# Reading a binding surface on a Frankia FHA domain

The surface we are looking at belongs to an FHA domain-containing protein from Frankia. It combines a few strands, a short helix and several loops, presenting leucines and isoleucine among serines and arginines. An 80-residue minibinder covers it.

Here is the target: MRTRSWAAEVAPDRAYFDRGDDGSAVFPANAASRLIPLTGARSLIGRRSRSLSISPRIDLSLDPEDTGVSRSHAVLDHPPGGPLTVTDLGSSNGTRLGDDLKLLVKGVAVELADGDRLYLGSWTRITFHAR

And here is the starting binder: QNLYSVEDLKTDLYMMFDQILENLGIEEDDDDGDDVSKETLLKIYNSPKLKKFLKKEGFSDAKYDAFKRMLIMILKKNFQ

Modelled complex:
């Protein structure tokens, strides 16, 4: 393969939600997964800002909304021919990698592989697929 | 060469937002919502520490000037 392309599969995750112990959050029982192609070299993860007129590539303010996700939660860097990395931008609830929910260090880029999963917010799982 | 698009500058603001607040010593008001308030944007715009911070992040004088104009544009258009 000369150039990798990436896609992000965004889905609610019941097991992650149940471990969070957030009594005010509601699991979106009927939500379907979304497959979002990552175009360009950089993709934002967060919530739409009306004030700034910005919609992140992976927008967790869309229905169903995950209010546990920060406005500017994380950034994915995926330059053509390079690795996919994620950097937490200082999220309120953190960004977690893998099934052991390891908390990422704010501002430190972490390389992701095909099939890796991020967990963020109250119920959001993001699975990355190399194409 | 392309100069500074407003959308790229908004993306810079979005990505650096928490760092900007922290380095400028700005605290956001409470929990009226997740969105950025006019008062917070005004505090950023008026902060005497903004230029030094952005220059440290690699902004040229020209990019800094464009960033300030982008803040004014947002304040005029989105908070009427």
């Amino acid at each position: 393969m000369r150039t990798r392309s990436w896609a992000a599969e965004v889905a609610p995750d019941r097991a992650y939600f149940d471990r969070g112990d957030d009594g005010s959050a509601v699991f979106p029982a009927n939500a379907a997964s979304r497959l979002i192609p990552l175009t360009g070299a950089r993709s934002l993860i967060g919530r739409r800002s009306r004030s700034l007129s910005i919609s992140p590539r992976i927008d967790l303010s869309l229905d169903p909304e995950d209010t546990g996700v920060s406005r500017s939660h994380a950034v994915l860097d995926h330059p053509p021919g390079g690795p996919l990395t994620v950097t937490d931008l200082g999220s309120s609830n953190g960004t977690r990698l893998g099934d052991d929910l390891k908390l990422l260090v704010k501002g430190v880029a972490v390389e992701l592989a095909d099939g890796d999963r991020l967990y963020l917010g109250s119920w959001t799982r993001i699975t990355f697929h190399a194409r | 060469q392309n100069l500074y698009s407003v959308e790229d500058l908004k993306t810079d603001l979005y990505m650096m937002f928490d760092q900007i607040l922290e380095n400028l010593g700005i605290e956001e008001d409470d929990d009226d919502g997740d969105d950025v308030s006019k008062e917070t944007l005004l505090k950023i715009y008026n902060s005497p520490k903004l230029k030094k911070f952005l220059k440290k992040e690699g902004f040229s004088d020209a990019k800094y000037d464009a960033f300030k104009r982008m803040l004014i544009m947002i304040l005029k258009k989105n908070f009427q």

None of these binders has been made or assayed, so every structure and outcome is a computed prediction.

The binder's first helix lies across target L44, L52 and I54, while an acidic binder loop meets target S49, S51 and R71. Every mutation is in the binder, and each design is built on, and compared with, the current lead.

## The first helix

We begin with K10W. Binder K10 hydrogen-bonds to the backbone of target L52 and rests against I54. The K10W form is predicted to grip the target less tightly. No reliable pose emerges, so we can only infer that a rigid ring is a poor substitute for lysine's flexible reach.

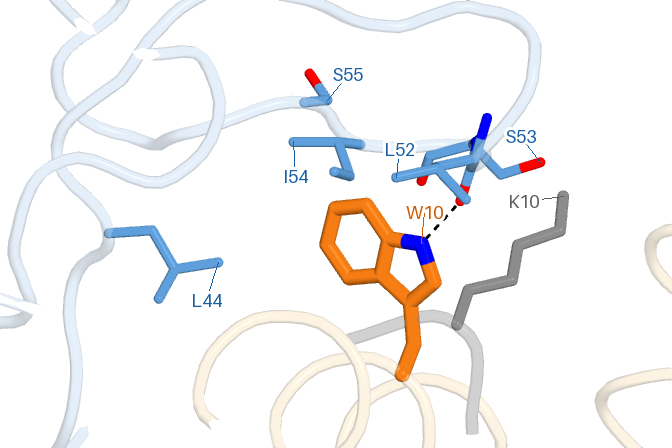
K10W near target L52, S53 and I54, with the old side chain gray, the new one orange and target residues blue. The close-ups each come from a single predicted structure, whose polar contacts are dashed; the text goes by what most predictions agree on, which may be fewer bonds.

Now take D18N, where the aspartate only grazes target R71, S72 and G90. Modelled binding improves. The asparagine hydrogen-bonds to the backbones of target S72, L89 and G90 and nestles against G90, although binder F17 leaves target R71. An amide can donate hydrogen bonds to backbone carbonyls, which a charged aspartate cannot, and that probably explains the gain. This becomes the current lead.

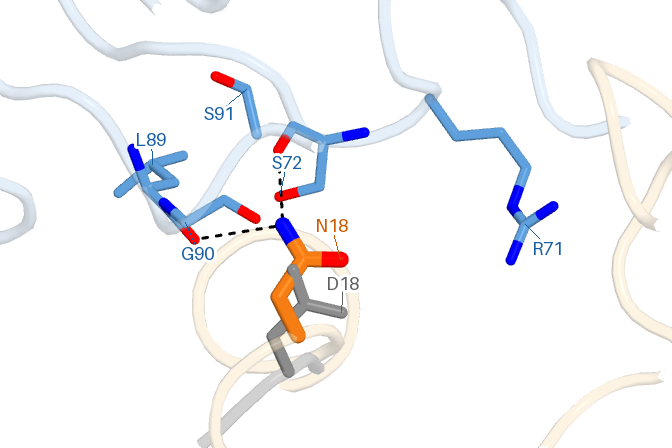
D18N beside target S72, L89 and G90.

## The acidic loop and the fourth helix

E28M replaces a glutamate that forms a salt bridge with target R71. Predicted affinity stays about where it is. Methionine finds no lasting contact, and binder V36 slips off target L52. The bridge seems to contribute little, perhaps because water competes for both charges. We keep the current lead.

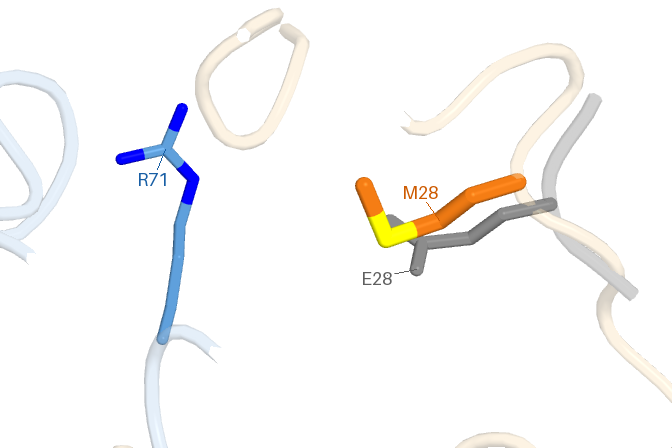
E28M with target R71.

In D34N, the original residue hydrogen-bonds to target R71 through its own backbone. This form is expected to hold the target about as tightly. Asparagine merely brushes target R47, E65 and R71, suggesting the lost bond matters little. The mutation is not kept.

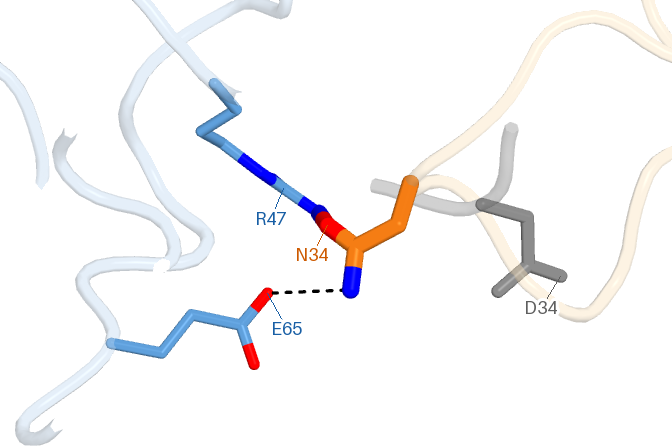
D34N near target R47 and E65.

The next design combines D34S, D35S and N78R. Besides D34's bond to target R71, it involves D35, which hydrogen-bonds along target S49, R50 and S51, and N78, which bonds to the S51 backbone. Computed binding worsens sharply, with no dependable pose. Losing D35's network is a plausible cause, but we cannot separate the three changes.

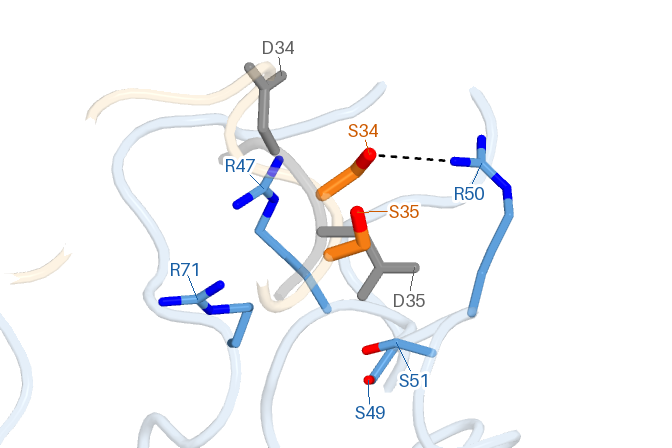
D34S and D35S by target S49, R50, S51 and R71.

What about N78Y alone, at that contact with the target S51 backbone? It weakens predicted affinity. Tyrosine still hydrogen-bonds to S51, and binder Y14 and F17 gain contacts, but binder L41 loses target L52. The larger ring may disturb how the neighboring helices sit.

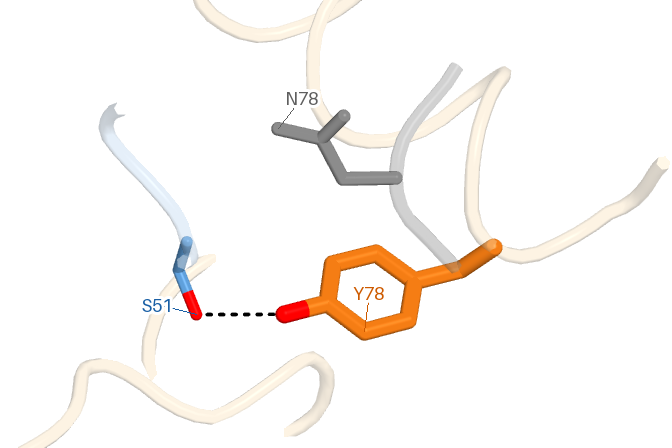
N78Y near target S51, with the old binder laid onto the new pose.

Now pair N78Y with Y14K. Binder Y14 lies against target L44, I54, P56, R71 and S72, and hydrogen-bonds to the last two. The modelled grip is far looser, and no trustworthy pose is found. Since N78Y alone costs less, Y14 looks important: lysine lacks its broad ring and brings positive charge near target arginines.

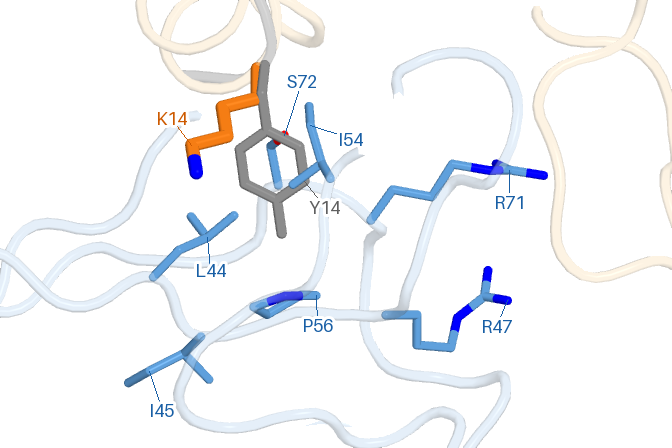
Y14K among target L44, I54, P56, R71 and S72.

## Around the target's short helix

V36A and L41M change two residues that lean on target L52; V36 also touches R71 and bonds to S51 through its backbone. Predicted binding worsens. Both replacements make only glancing contact, though binder Y14 picks up target S49 and L52. Thinner packing around the short helix may be responsible.

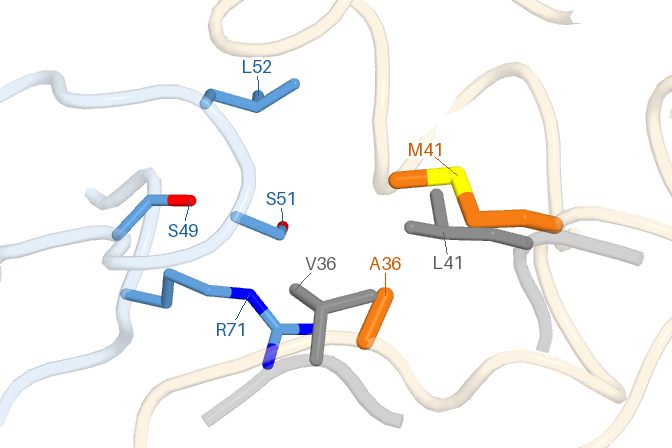
V36A and L41M near target S51, L52 and R71.

D31S alters a loop residue with no persistent target contact. It leaves computed affinity essentially as is. Serine makes no lasting contact either, as we might expect away from the interface, and we retain D31.

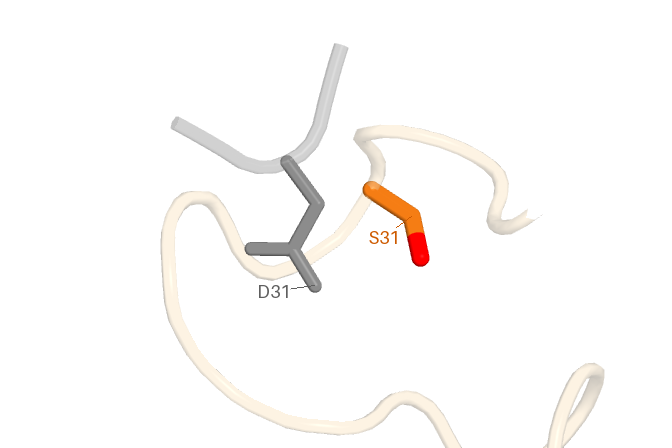
D31S, with the old binder laid onto the new pose and no target residue close enough to draw.

Consider N18L, D34K and V36M together. N18 bonds to the backbones of target S72, L89 and G90, D34 to R71, and V36 to S51 while touching L52 and R71. This form is predicted to grip less tightly. The pose shifts: L18 lies against target S49, I54 and R71, K34 skims S53, and M36 touches L52. Binder Y14 loses its bonds to R71 and S72. Leucine cannot reproduce the amide's hydrogen bonds, which may unsettle the helix, though any of the three could contribute.

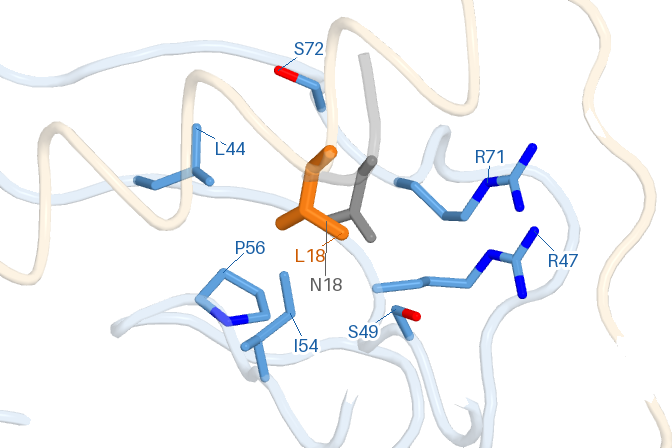
N18L near target S49, I54 and R71, with the old binder laid onto the new pose.

L41Y replaces the second-helix leucine that contacts target L52. Modelled binding improves. Tyrosine rests on target S51 and hydrogen-bonds to it; binder K10 and Y14 settle against L52, while V36 lets go of S51 and L52. A ring tipped with a hydroxyl seems well suited to this partly polar spot. We have a new current lead.

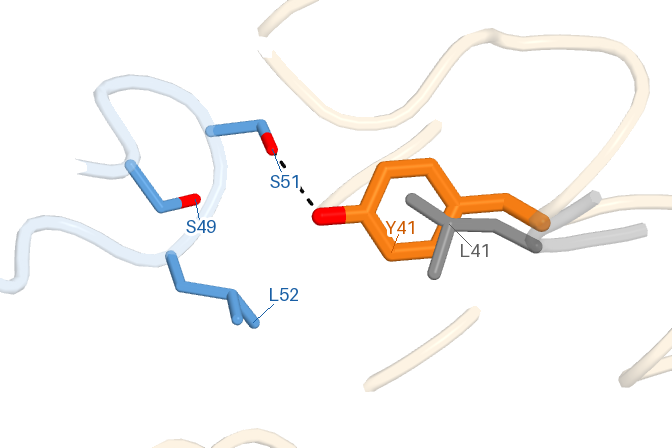
L41Y beside target S49, S51 and L52.

The following design carries L13Y, E22K and D32E. L13 sits on target L52, E22 forms a salt bridge with target K106, and D32 hardly reaches R47. The combination weakens predicted affinity. Y13 still touches L52, while K22 and E32 have no stable partners. Reversing the charge opposite K106 could hurt, as could extra bulk at 13.

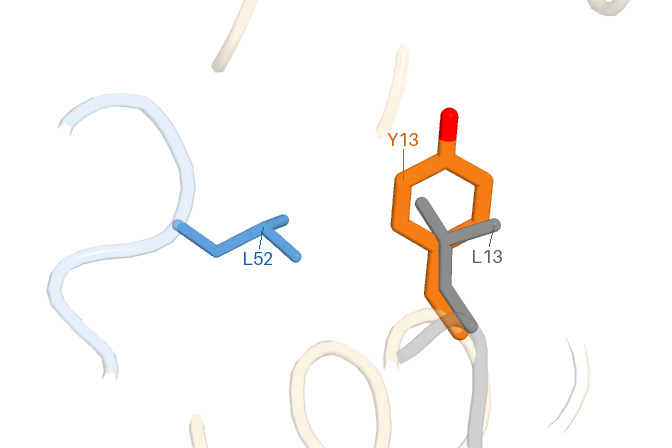
L13Y against target L52.

For V36K, remember that the valine now only grazes target S51 and R71. The expected grip is looser. Lysine makes no sustained contact, while binder Y14 and I74 actually gain some. The contacts don't explain this result, although a positive charge near target R71 may be unwelcome.

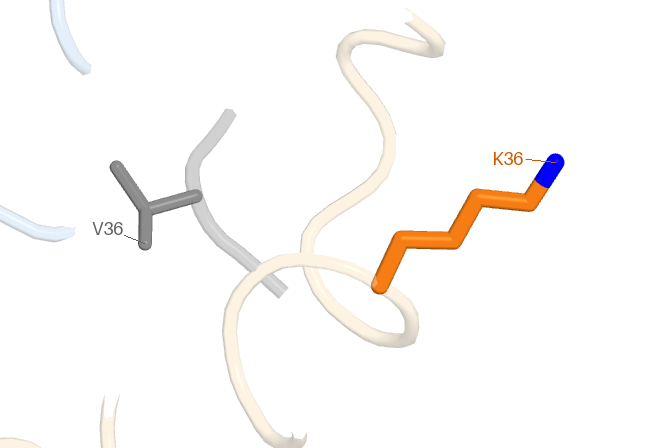
V36K, with the old binder laid onto the new pose and no target residue close enough to draw.

## The first helix and its neighboring loop

T11Y comes with L13A. Threonine scarcely meets target I54, and the leucine rests on L52. Computed binding improves. Y11 hydrogen-bonds to target R42 and covers I54, while A13 nearly loses L52. Binder Y41 now reaches L52, V36 meets R71, and K10 bonds to the S51 backbone. Tyrosine may extend the interface while alanine makes room, but neither is tried alone. Both enter the current lead.

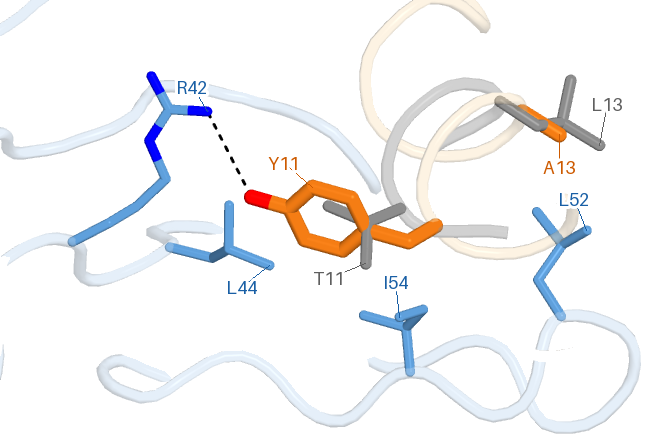
T11Y and L13A with target R42, L44, L52 and I54.

Now take Q19P, D32M and V36W. Q19 has no regular target partner, D32 brushes target R47, and V36 touches R71. Together they improve predicted affinity. Tryptophan spreads across target S49, L52, R71 and S72, whereas P19 just skims L89 and M32 makes no steady contact. Binder A13 closes on L52, and E28 gives up its salt bridge. The large ring is the likeliest contributor, though it is not isolated. All three join the current lead.

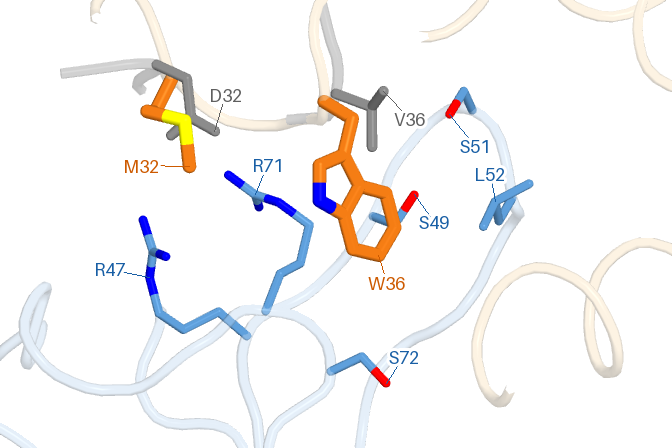
V36W and D32M near target R47, S49, L52, R71 and S72.

Y41L and N78T change two residues touching target S51; Y41 also hydrogen-bonds to it and contacts L52. This form is predicted to grip far less tightly. Neither replacement keeps a lasting contact, and binder K10 loses its bonds to target S51 and S53. That fits the earlier benefit of tyrosine at 41, though N78T may share the blame.

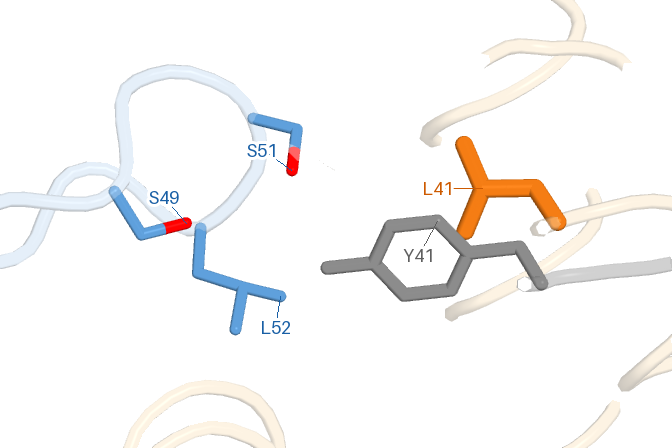
Y41L near target S49, S51 and L52.

## The whole interface

The best design overall carries T11Y, L13A, D18N, Q19P, D32M, V36W and L41Y. It has a confidently modelled interface and is predicted to bind far better than the starting binder.

Its sequence is: QNLYSVEDLKYDAYMMFNPILENLGIEEDDDMGDDWSKETYLKIYNSPKLKKFLKKEGFSDAKYDAFKRMLIMILKKNFQ

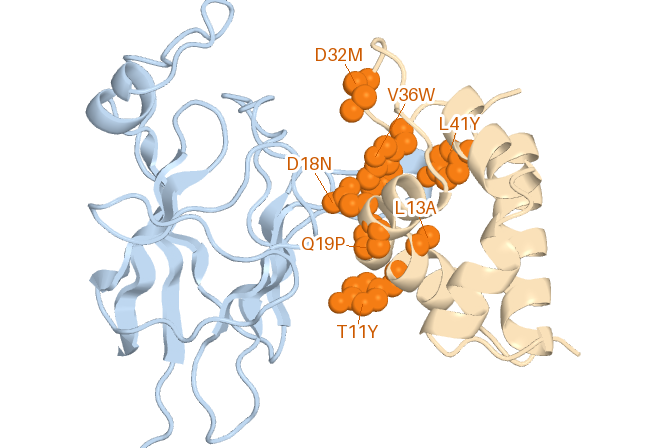
The final complex, with the target pale blue, the binder pale orange and side chains that differ from the start as orange spheres.

So what does this target want? The predictions favor aromatic residues that combine packing with polar contacts: binder Y14 between target L44, I54 and R71, and Y41 against target S51 and L52. They favor an amide at binder position 18, facing the target backbone at S72, L89 and G90, along with lysine at 10 and asparagine at 78 beside the short helix.

With evidence only from combined mutations, they also favor binder D35 at the target's serines, Y11 reaching target R42, a small residue at 13 and tryptophan at 36. Binder M15 stays against target L44 and V75, but is never varied.

The predictions argue against bulky rings at binder positions 10 and 78, lysine at 14 or 36, and stripping hydrogen-bonding groups from 18, 35 or 41. The loop's charges at 28, 31 and 34 each appear dispensable. What the models favor most is close packing around target S51 and L52, supported by well-placed hydrogen bonds.